# Substitutions in a minibinder against a Eubacteriales NAD(FAD)-dependent dehydrogenase

The target is an NAD(FAD)-dependent dehydrogenase from Eubacteriales, possibly a single domain of it.

Target sequence: MMQREITCIGCPMGCNLIVQIENGEVVNVSGNSCKIGIDHAKKECTNPTRIVTTTFPVLNGIYPRVAVKTAEAIPKYKIEECMKALKDVAVTAPISRGDILFRNIVQTGINIVATQSVAKK

Starting binder sequence: SREEALKIIKKVVRESPNKEEAVKELKKIFKNKEFQEALDVLLQLPDLDEDEIIDFLENVLYLVELN

A model of the two together, with the target as the first chain:
């Protein structure tokens, strides 16, 4: 059983939370004054997530690379696998901001989308 | 090494007054074509804070082989 102490930042009360973790799951949260503290504790203690930003090579585009990101935050522990999966990906212009360029990255159900447009040559 | 490259990137980004100066310095240090191209992309992105810039460049390091 793992126990962590965190401060709730979801409201102005700033509750000091005691979080009990078993097998990578939150099994108890105490010290909270509202539901926001419970949700905050679960997110921070069990599944840290990040938006991943990077670039893909662009074929036949006015720019040689395009900025991309994960559409949603993905688990932090999957980021290295994500980058390895994207290593050989290339995309063909034209590209519009928001285009899905890679689907279901590392089995997260989350897509990689363009954050900029690249016109074709 | 990638770990050493990241230390240099963090130092340059944190010590530079803005993204443009950081990119200028990093282009002098890192000659890899793909990394240079990623720096040009970074210049086109709006309103990244310092930590977001470092995260972006760390992810680029996973994709490129530095000489």
């Amino acid at each position: 059983m793992m126990q962590r102490e965190i401060t709730c930042i979801g409201c102005p009360m700033g509750c000091n939370l005691i979080v009990q973790i078993e097998n990578g799951e939150v099994v108890n949260v105490s010290g909270n004054s509202c539901k926001i503290g419970i949700d905050h504790a679960k997110k921070e203690c069990t599944n840290p997530t990040r938006i991943v930003t990077t670039t893909f090579p662009v074929l036949n585009g006015i720019y040689p690379r395009v900025a991309v990101k994960t559409a949603e935050a993905i688990p932090k522990y999957k980021i290295e696998e994500c980058m390895k999966a994207l290593k050989d990906v290339a995309v063909t212009a034209p590209i519009s901001r928001g285009d899905i360029l890679f689907r279901n990255i590392v089995q997260t159900g989350i897509n990689i989308v363009a954050t900029q447009s690249v016109a074709k040559k | 090494s990638r770990e050493e490259a990241l230390k240099i990137i963090k130092k340059v980004v944190r010590e530079s007054p803005n993204k443009e100066e950081a990119v200028k310095e990093l282009k002098k240090i890192f000659k890899n074509k793909e990394f240079q191209e990623a720096l040009d992309v970074l210049l086109q992105l709006p309103d990244l804070d310092e930590d977001e810039i470092i995260d972006f460049l760390e992810n680029v390091l996973y994709l490129v082989e530095l000489n």

Every structure here is a computed model, and every effect on binding is estimated from those models rather than measured.

## Side chains along helices 3 and 4

Trial 1 makes V41W and Q44W in helix 3 of the binder, and the pair is predicted to diminish binding. In the starting design, V41 rests against target T55, R65 and A67, while Q44 hydrogen bonds to target Q116. With the tryptophans, the binder has no reliably modelled position on the target. The indole rings may be too bulky here, though either substitution could be responsible. The starting design remains the parent sequence.

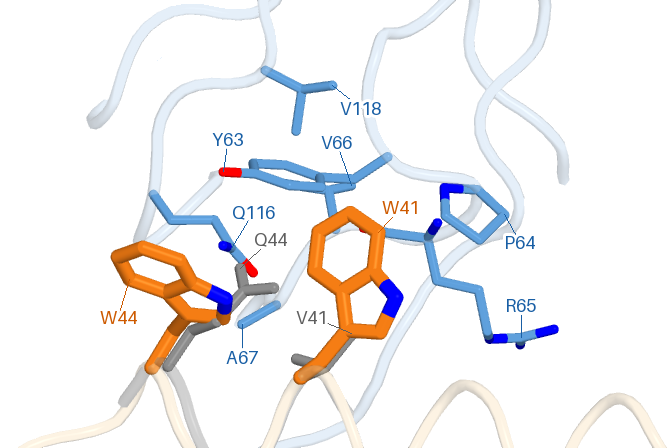
V41W and Q44W overlaid on the parent pose near target R65, A67 and Q116, with old side chains in gray, new ones in orange and target residues in blue. Here and below, any dashes link polar atoms that lie close in one sampled model; only those that persist from model to model count as bonds in the text.

Trial 2 combines L63M and E65G, which together are predicted to stabilize the complex. Binder L63, in helix 4, touches target T54, M83, L86 and K87. The methionine keeps the contacts with M83, L86 and K87 and trades T54 for target F56. Its longer, flexible side chain plausibly suits this largely nonpolar patch. Binder position 65 lies in a loop and makes no consistent contact before or after, but the glycine may still contribute. Both substitutions enter the parent sequence.

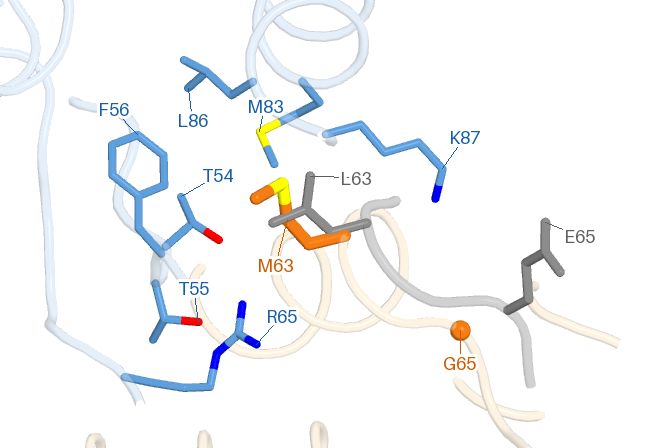
L63M and E65G, shown with target T54, F56, M83, L86 and K87.

In trial 3, E37D and L61M are predicted to boost binding greatly. Binder D37, in helix 3, lies against target P64 and R65 just as the glutamate does, and position 61 in helix 4 has no lasting contact with either side chain. Nearby, binder Y62 gains a contact with target K87. The shorter acid may sit more favorably beside the positive arginine, or M61 may adjust how helix 4 lies, but their effects cannot be separated. Both are carried forward.

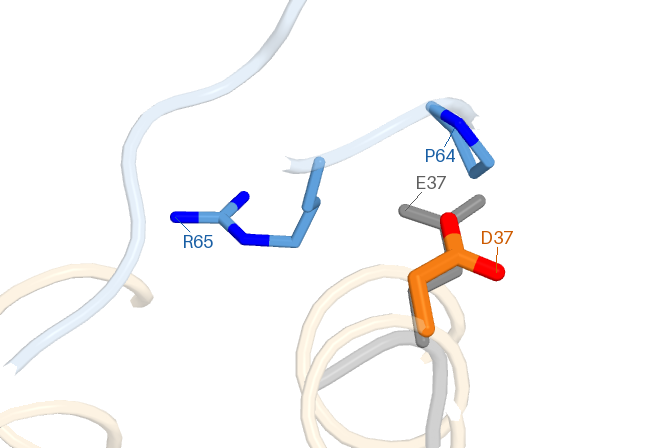
E37D beside target P64 and R65.

Trial 4 introduces Q44K and M63A, and the prediction is a strongly destabilized complex. In the current parent sequence, binder M63 reaches target T54 as well as F56, M83, L86 and K87, and binder Q44 still hydrogen bonds to target Q116. The variant cannot be placed with confidence. Alanine would leave much of the methionine's patch uncovered, and lysine cannot accept a hydrogen bond as an amide can, so either could be costly. Neither is kept.

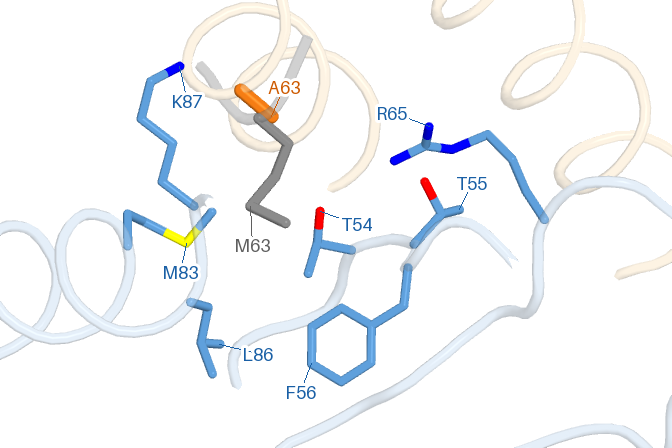
M63A superimposed on the parent pose, among target T54, F56, M83, L86 and K87.

## Helix 3 beside target R65

Trial 5, E34N, is predicted to diminish binding. This helix 3 position only grazes target R65, whether it holds glutamate or asparagine. Removing the negative charge may weaken a longer-range attraction to the arginine. The contact between binder Y62 and target K87 also disappears, which could reflect a small shift of the whole binder. The parent sequence retains E34.

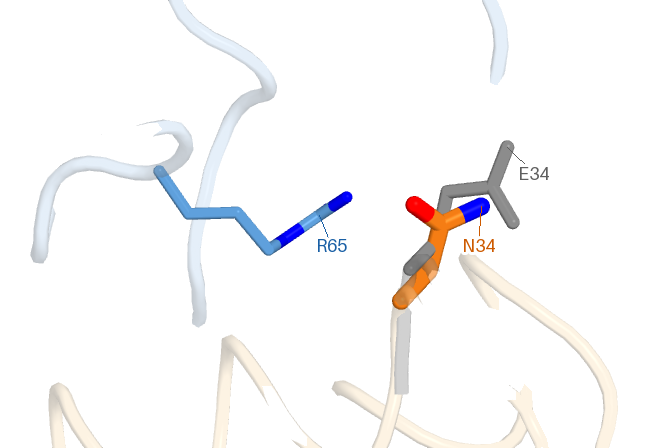
E34N near target R65.

Trial 6 makes V41T, which is predicted to destabilize the complex severely. The threonine still touches target T55 and A67 but loses the valine's contact with target R65. These side chains are almost the same size, with a hydroxyl replacing a methyl group, so polarity is the likely problem. A hydroxyl tucked into an interface gives up its water and needs a hydrogen bond partner in return. V41 stays.

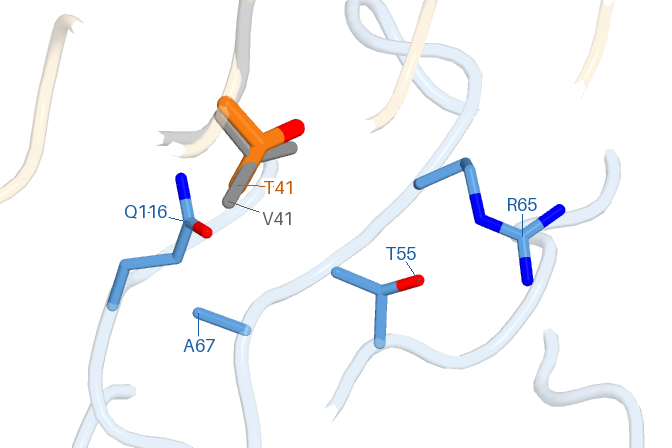
V41T with target T55, R65, A67 and Q116.

## Positions outside the contact surface

With L66I, trial 7 is predicted to boost binding. The residue sits in a loop near the binder's C terminus, and neither leucine nor isoleucine makes a persistent contact with the target. Isoleucine branches closer to the backbone and might alter the tail's conformation, but the contacts do not explain the gain. I66 joins the parent sequence.

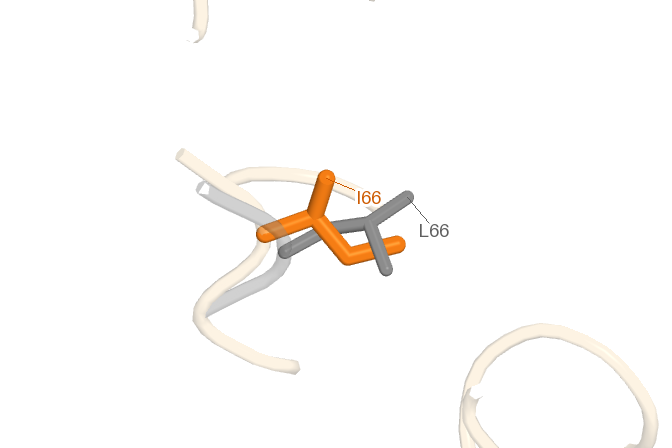
L66I, with no target residue close enough to draw.

Trial 8 pairs P17K with E50P and leaves predicted binding about the same. Binder position 17 is in a loop and position 50 is in helix 4, and neither engages the target before or after. Binder Q44 picks up a contact with target Y63, to no evident benefit. Proline usually disrupts helices, but position 50 is near the beginning of this one, where it may be easier to accommodate. The parent sequence is unchanged.

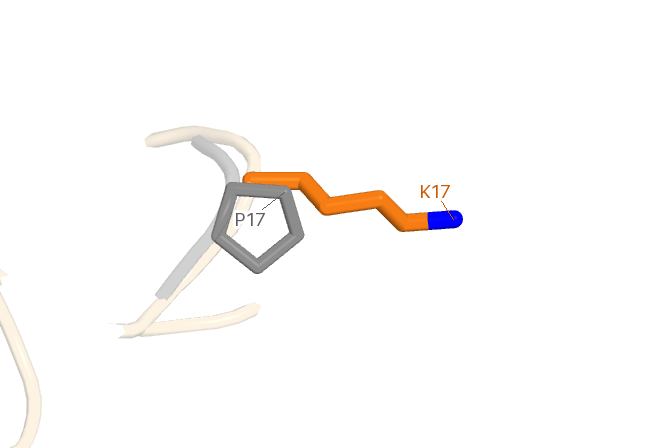
P17K, with no target residue within drawing range.

## Binder F56 on the target strand, and outlying sites

In trial 9, F56I in the binder's helix 4 is predicted to diminish binding sharply. The phenylalanine lies across target strand residues T53, T54 and T55, whereas isoleucine reaches only T53. Binder M63 also loses its contact with target T54. A broad, flat ring probably covers this stretch of strand in a way that a shorter, β-branched side chain cannot. The substitution is dropped.

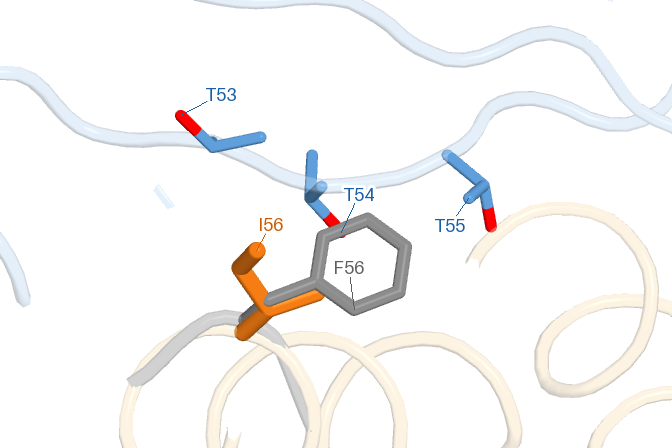
Binder F56I against target T53, T54 and T55.

Trial 10 combines P17K and F56L in the binder, with no appreciable change in the predicted stability of the complex. K17 stays clear of the target. L56 keeps target T53 and T54 but gives up T55, and binder M63 again lets go of target T54. Leucine thus preserves more of the ring's footprint than isoleucine, although the contacts do not show why the losses carry no clear cost here. Neither substitution is adopted.

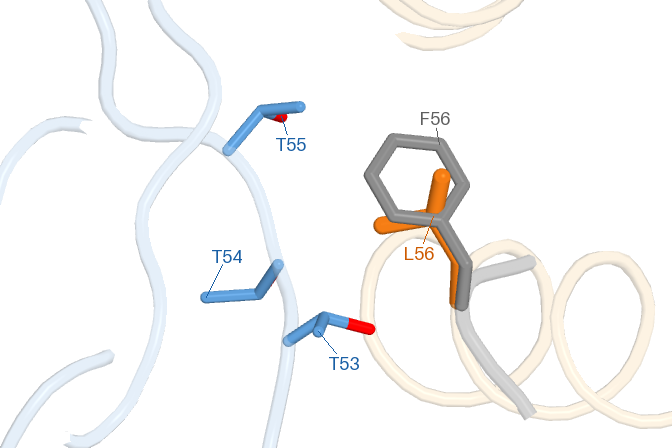
Binder F56L beside target T53, T54 and T55.

Trial 11 puts N18S together with binder F56L, and this pair is predicted to destabilize the complex. Loop position 18 has no regular target contact as asparagine or serine. As before, L56 misses target T55 and binder M63 loses target T54, while a new contact between binder Q44 and target Y63 does not make up the difference. Reduced coverage of the strand is a plausible cause, but this trial cannot exclude an effect of S18. The parent sequence stands.

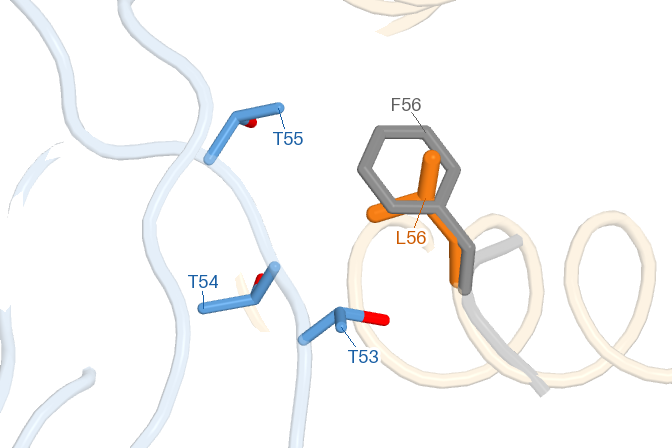
Binder F56L in the variant that also carries N18S, with target T53, T54 and T55.

For trial 12, the substitution is K24R, and predicted binding is essentially unchanged. Binder position 24 is in helix 2, and neither side chain forms a sustained contact with the target. Exchanging one positive residue for another away from the interface would be expected to matter little. K24 is retained.

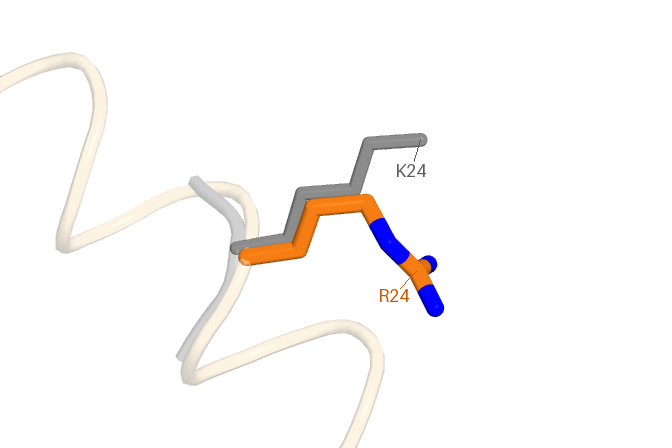
K24R, with no target residue near enough to appear.

Trial 13 makes binder F56L alone, which is predicted to diminish binding. Once more, leucine touches target T53 and T54 without reaching T55, and binder M63 no longer meets target T54. This isolates a cost of the leucine, so N18S is not needed to explain trial 11. Taken with the neutral result of trial 10, it suggests that leucine is a milder loss than isoleucine, in line with how much strand each covers. The phenylalanine stays.

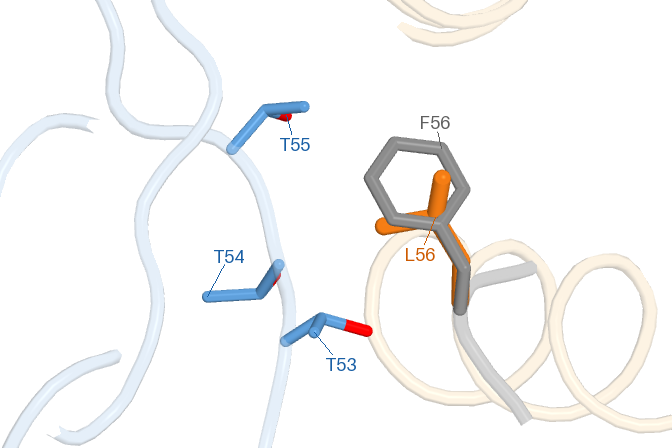
The single binder substitution F56L, facing target T53, T54 and T55.

Trial 14 brings binder F56S and G65K, and a large destabilization of the complex is predicted. In the parent sequence, binder F56 spans target T53 to T55, and G65 just brushes target K87. The variant has no dependable binding orientation, so its contacts cannot be read. Small, polar serine is unlikely to replace the ring's packing, and the new lysine could be repelled by target K87. Both are discarded.

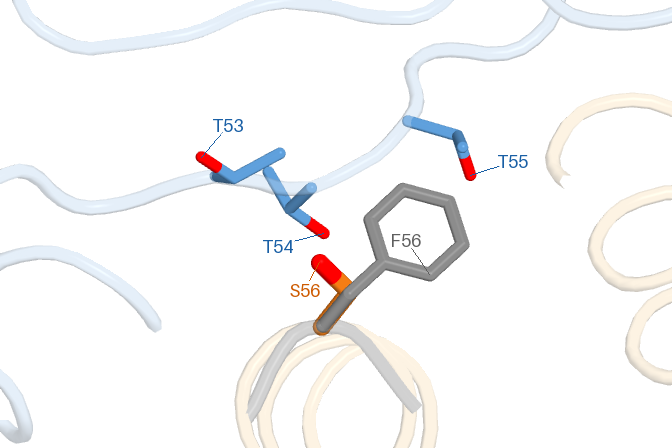
Binder F56S, shown with target T53, T54 and T55.

## Hydrogen-bonding positions and the loop at binder P17

In trial 15, Q44M and F56H in the binder are predicted to diminish binding substantially. The modelled placement of this variant is uncertain. Methionine lacks the amide with which Q44 bonds to target Q116, and histidine offers target T53, T54 and T55 a smaller, more polar ring than phenylalanine. Since the substitutions arrive together, this does not show whether histidine alone would be tolerated. Neither goes forward.

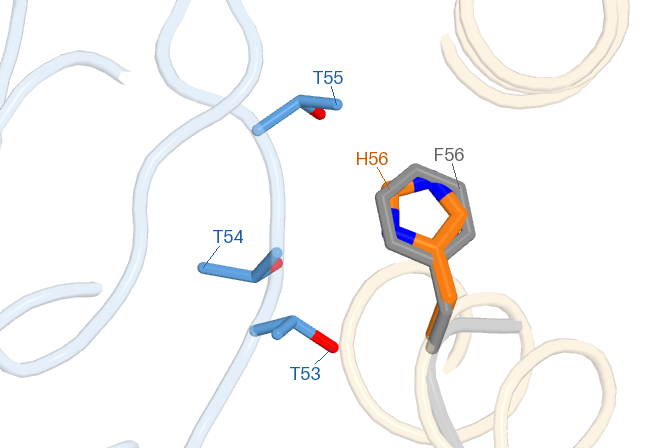
Binder F56H laid onto the parent pose, next to target T53, T54 and T55.

Trial 16 makes D37F and N59E, a combination predicted to destabilize the complex greatly. In the parent sequence, binder D37 sits against target P64 and R65, while binder N59 in helix 4 hydrogen bonds to the backbone of target T53 and touches target M83. No trustworthy arrangement emerges for the variant. Phenylalanine removes the negative charge beside the arginine and adds bulk. Glutamate is longer than asparagine and, when charged, cannot donate a side-chain hydrogen bond. Either could account for the loss, and both are rejected.

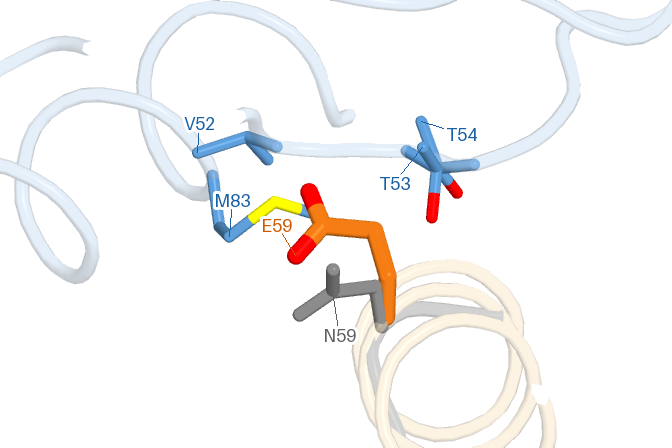
N59E overlaid on the parent pose, with target V52, T53, T54 and M83.

Trial 17 takes P17K by itself and is predicted to have no real effect on binding. Neither proline nor lysine at this binder loop position holds a contact with the target. The result agrees with trial 8 and gives no sign of an independent benefit from K17 that would offset F56L in trial 10. The parent sequence keeps P17.

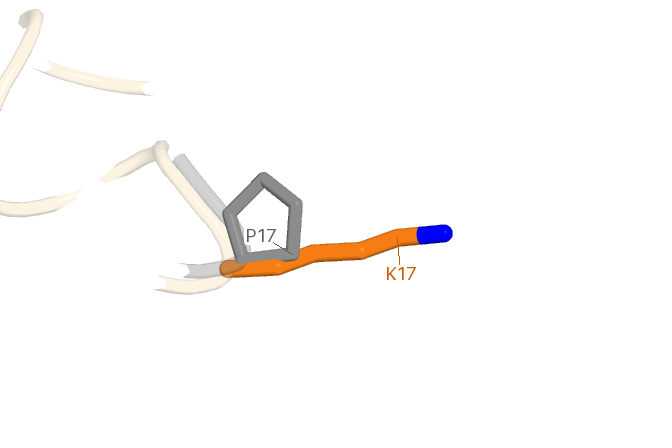
The single substitution P17K, with no target residue close enough to show.

## The interface as a whole

The best design is the parent sequence established in trial 7. It carries E37D, L61M, L63M, E65G and L66I, which together are predicted to boost binding greatly over the start, and its interface is modelled with confidence.

Final binder sequence: SREEALKIIKKVVRESPNKEEAVKELKKIFKNKEFQDALDVLLQLPDLDEDEIIDFLENVMYMVGIN

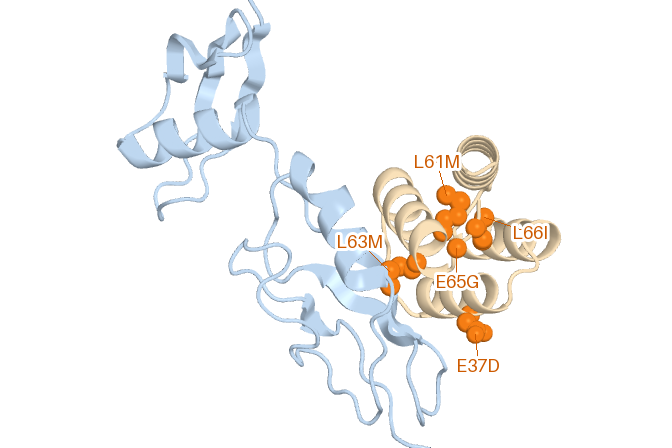
The whole final complex, with the target in pale blue, the binder in pale orange and side chains that differ from the start as orange spheres.

The predictions favor a binder that lays nonpolar side chains from helices 3 and 4 over the target's strands and the adjoining helix. The clearest evidence is at binder positions 56 and 41, where single substitutions isolate the effect. Position 56 does best as phenylalanine, covering target T53 to T55. Position 41 favors a compact, nonpolar valine against target T55, R65 and A67, with binder L45 also touching A67.

At the target helix, the favored design uses a long, flexible methionine at binder position 63, which spans target M83, L86 and K87 and reaches T54 and F56 on the strand. Beside it, the aromatic binder Y62 lies against target M83, K84 and K87 and makes a backbone hydrogen bond with K87. Position 63 changes only in paired substitutions, and L45 and Y62 are never varied, so these preferences are less certain.

Around this packing, the predictions favor keeping the binder's acidic D37 and E34 near target R65, along with the amides of binder Q44 and N59, which bond to target Q116 and the target T53 backbone respectively. Of these, only E34 is tested alone. Positions away from the target can matter too, as L66I shows, although P17K and K24R are neutral.

The predictions argue against a polar group at binder position 41, a smaller aliphatic residue at 56 and loss of the charge at 34. They also disfavor the combinations that crowd helix 3 with large aromatic rings, cut back the side chain at 56 or 63, or replace the hydrogen-bonding amides.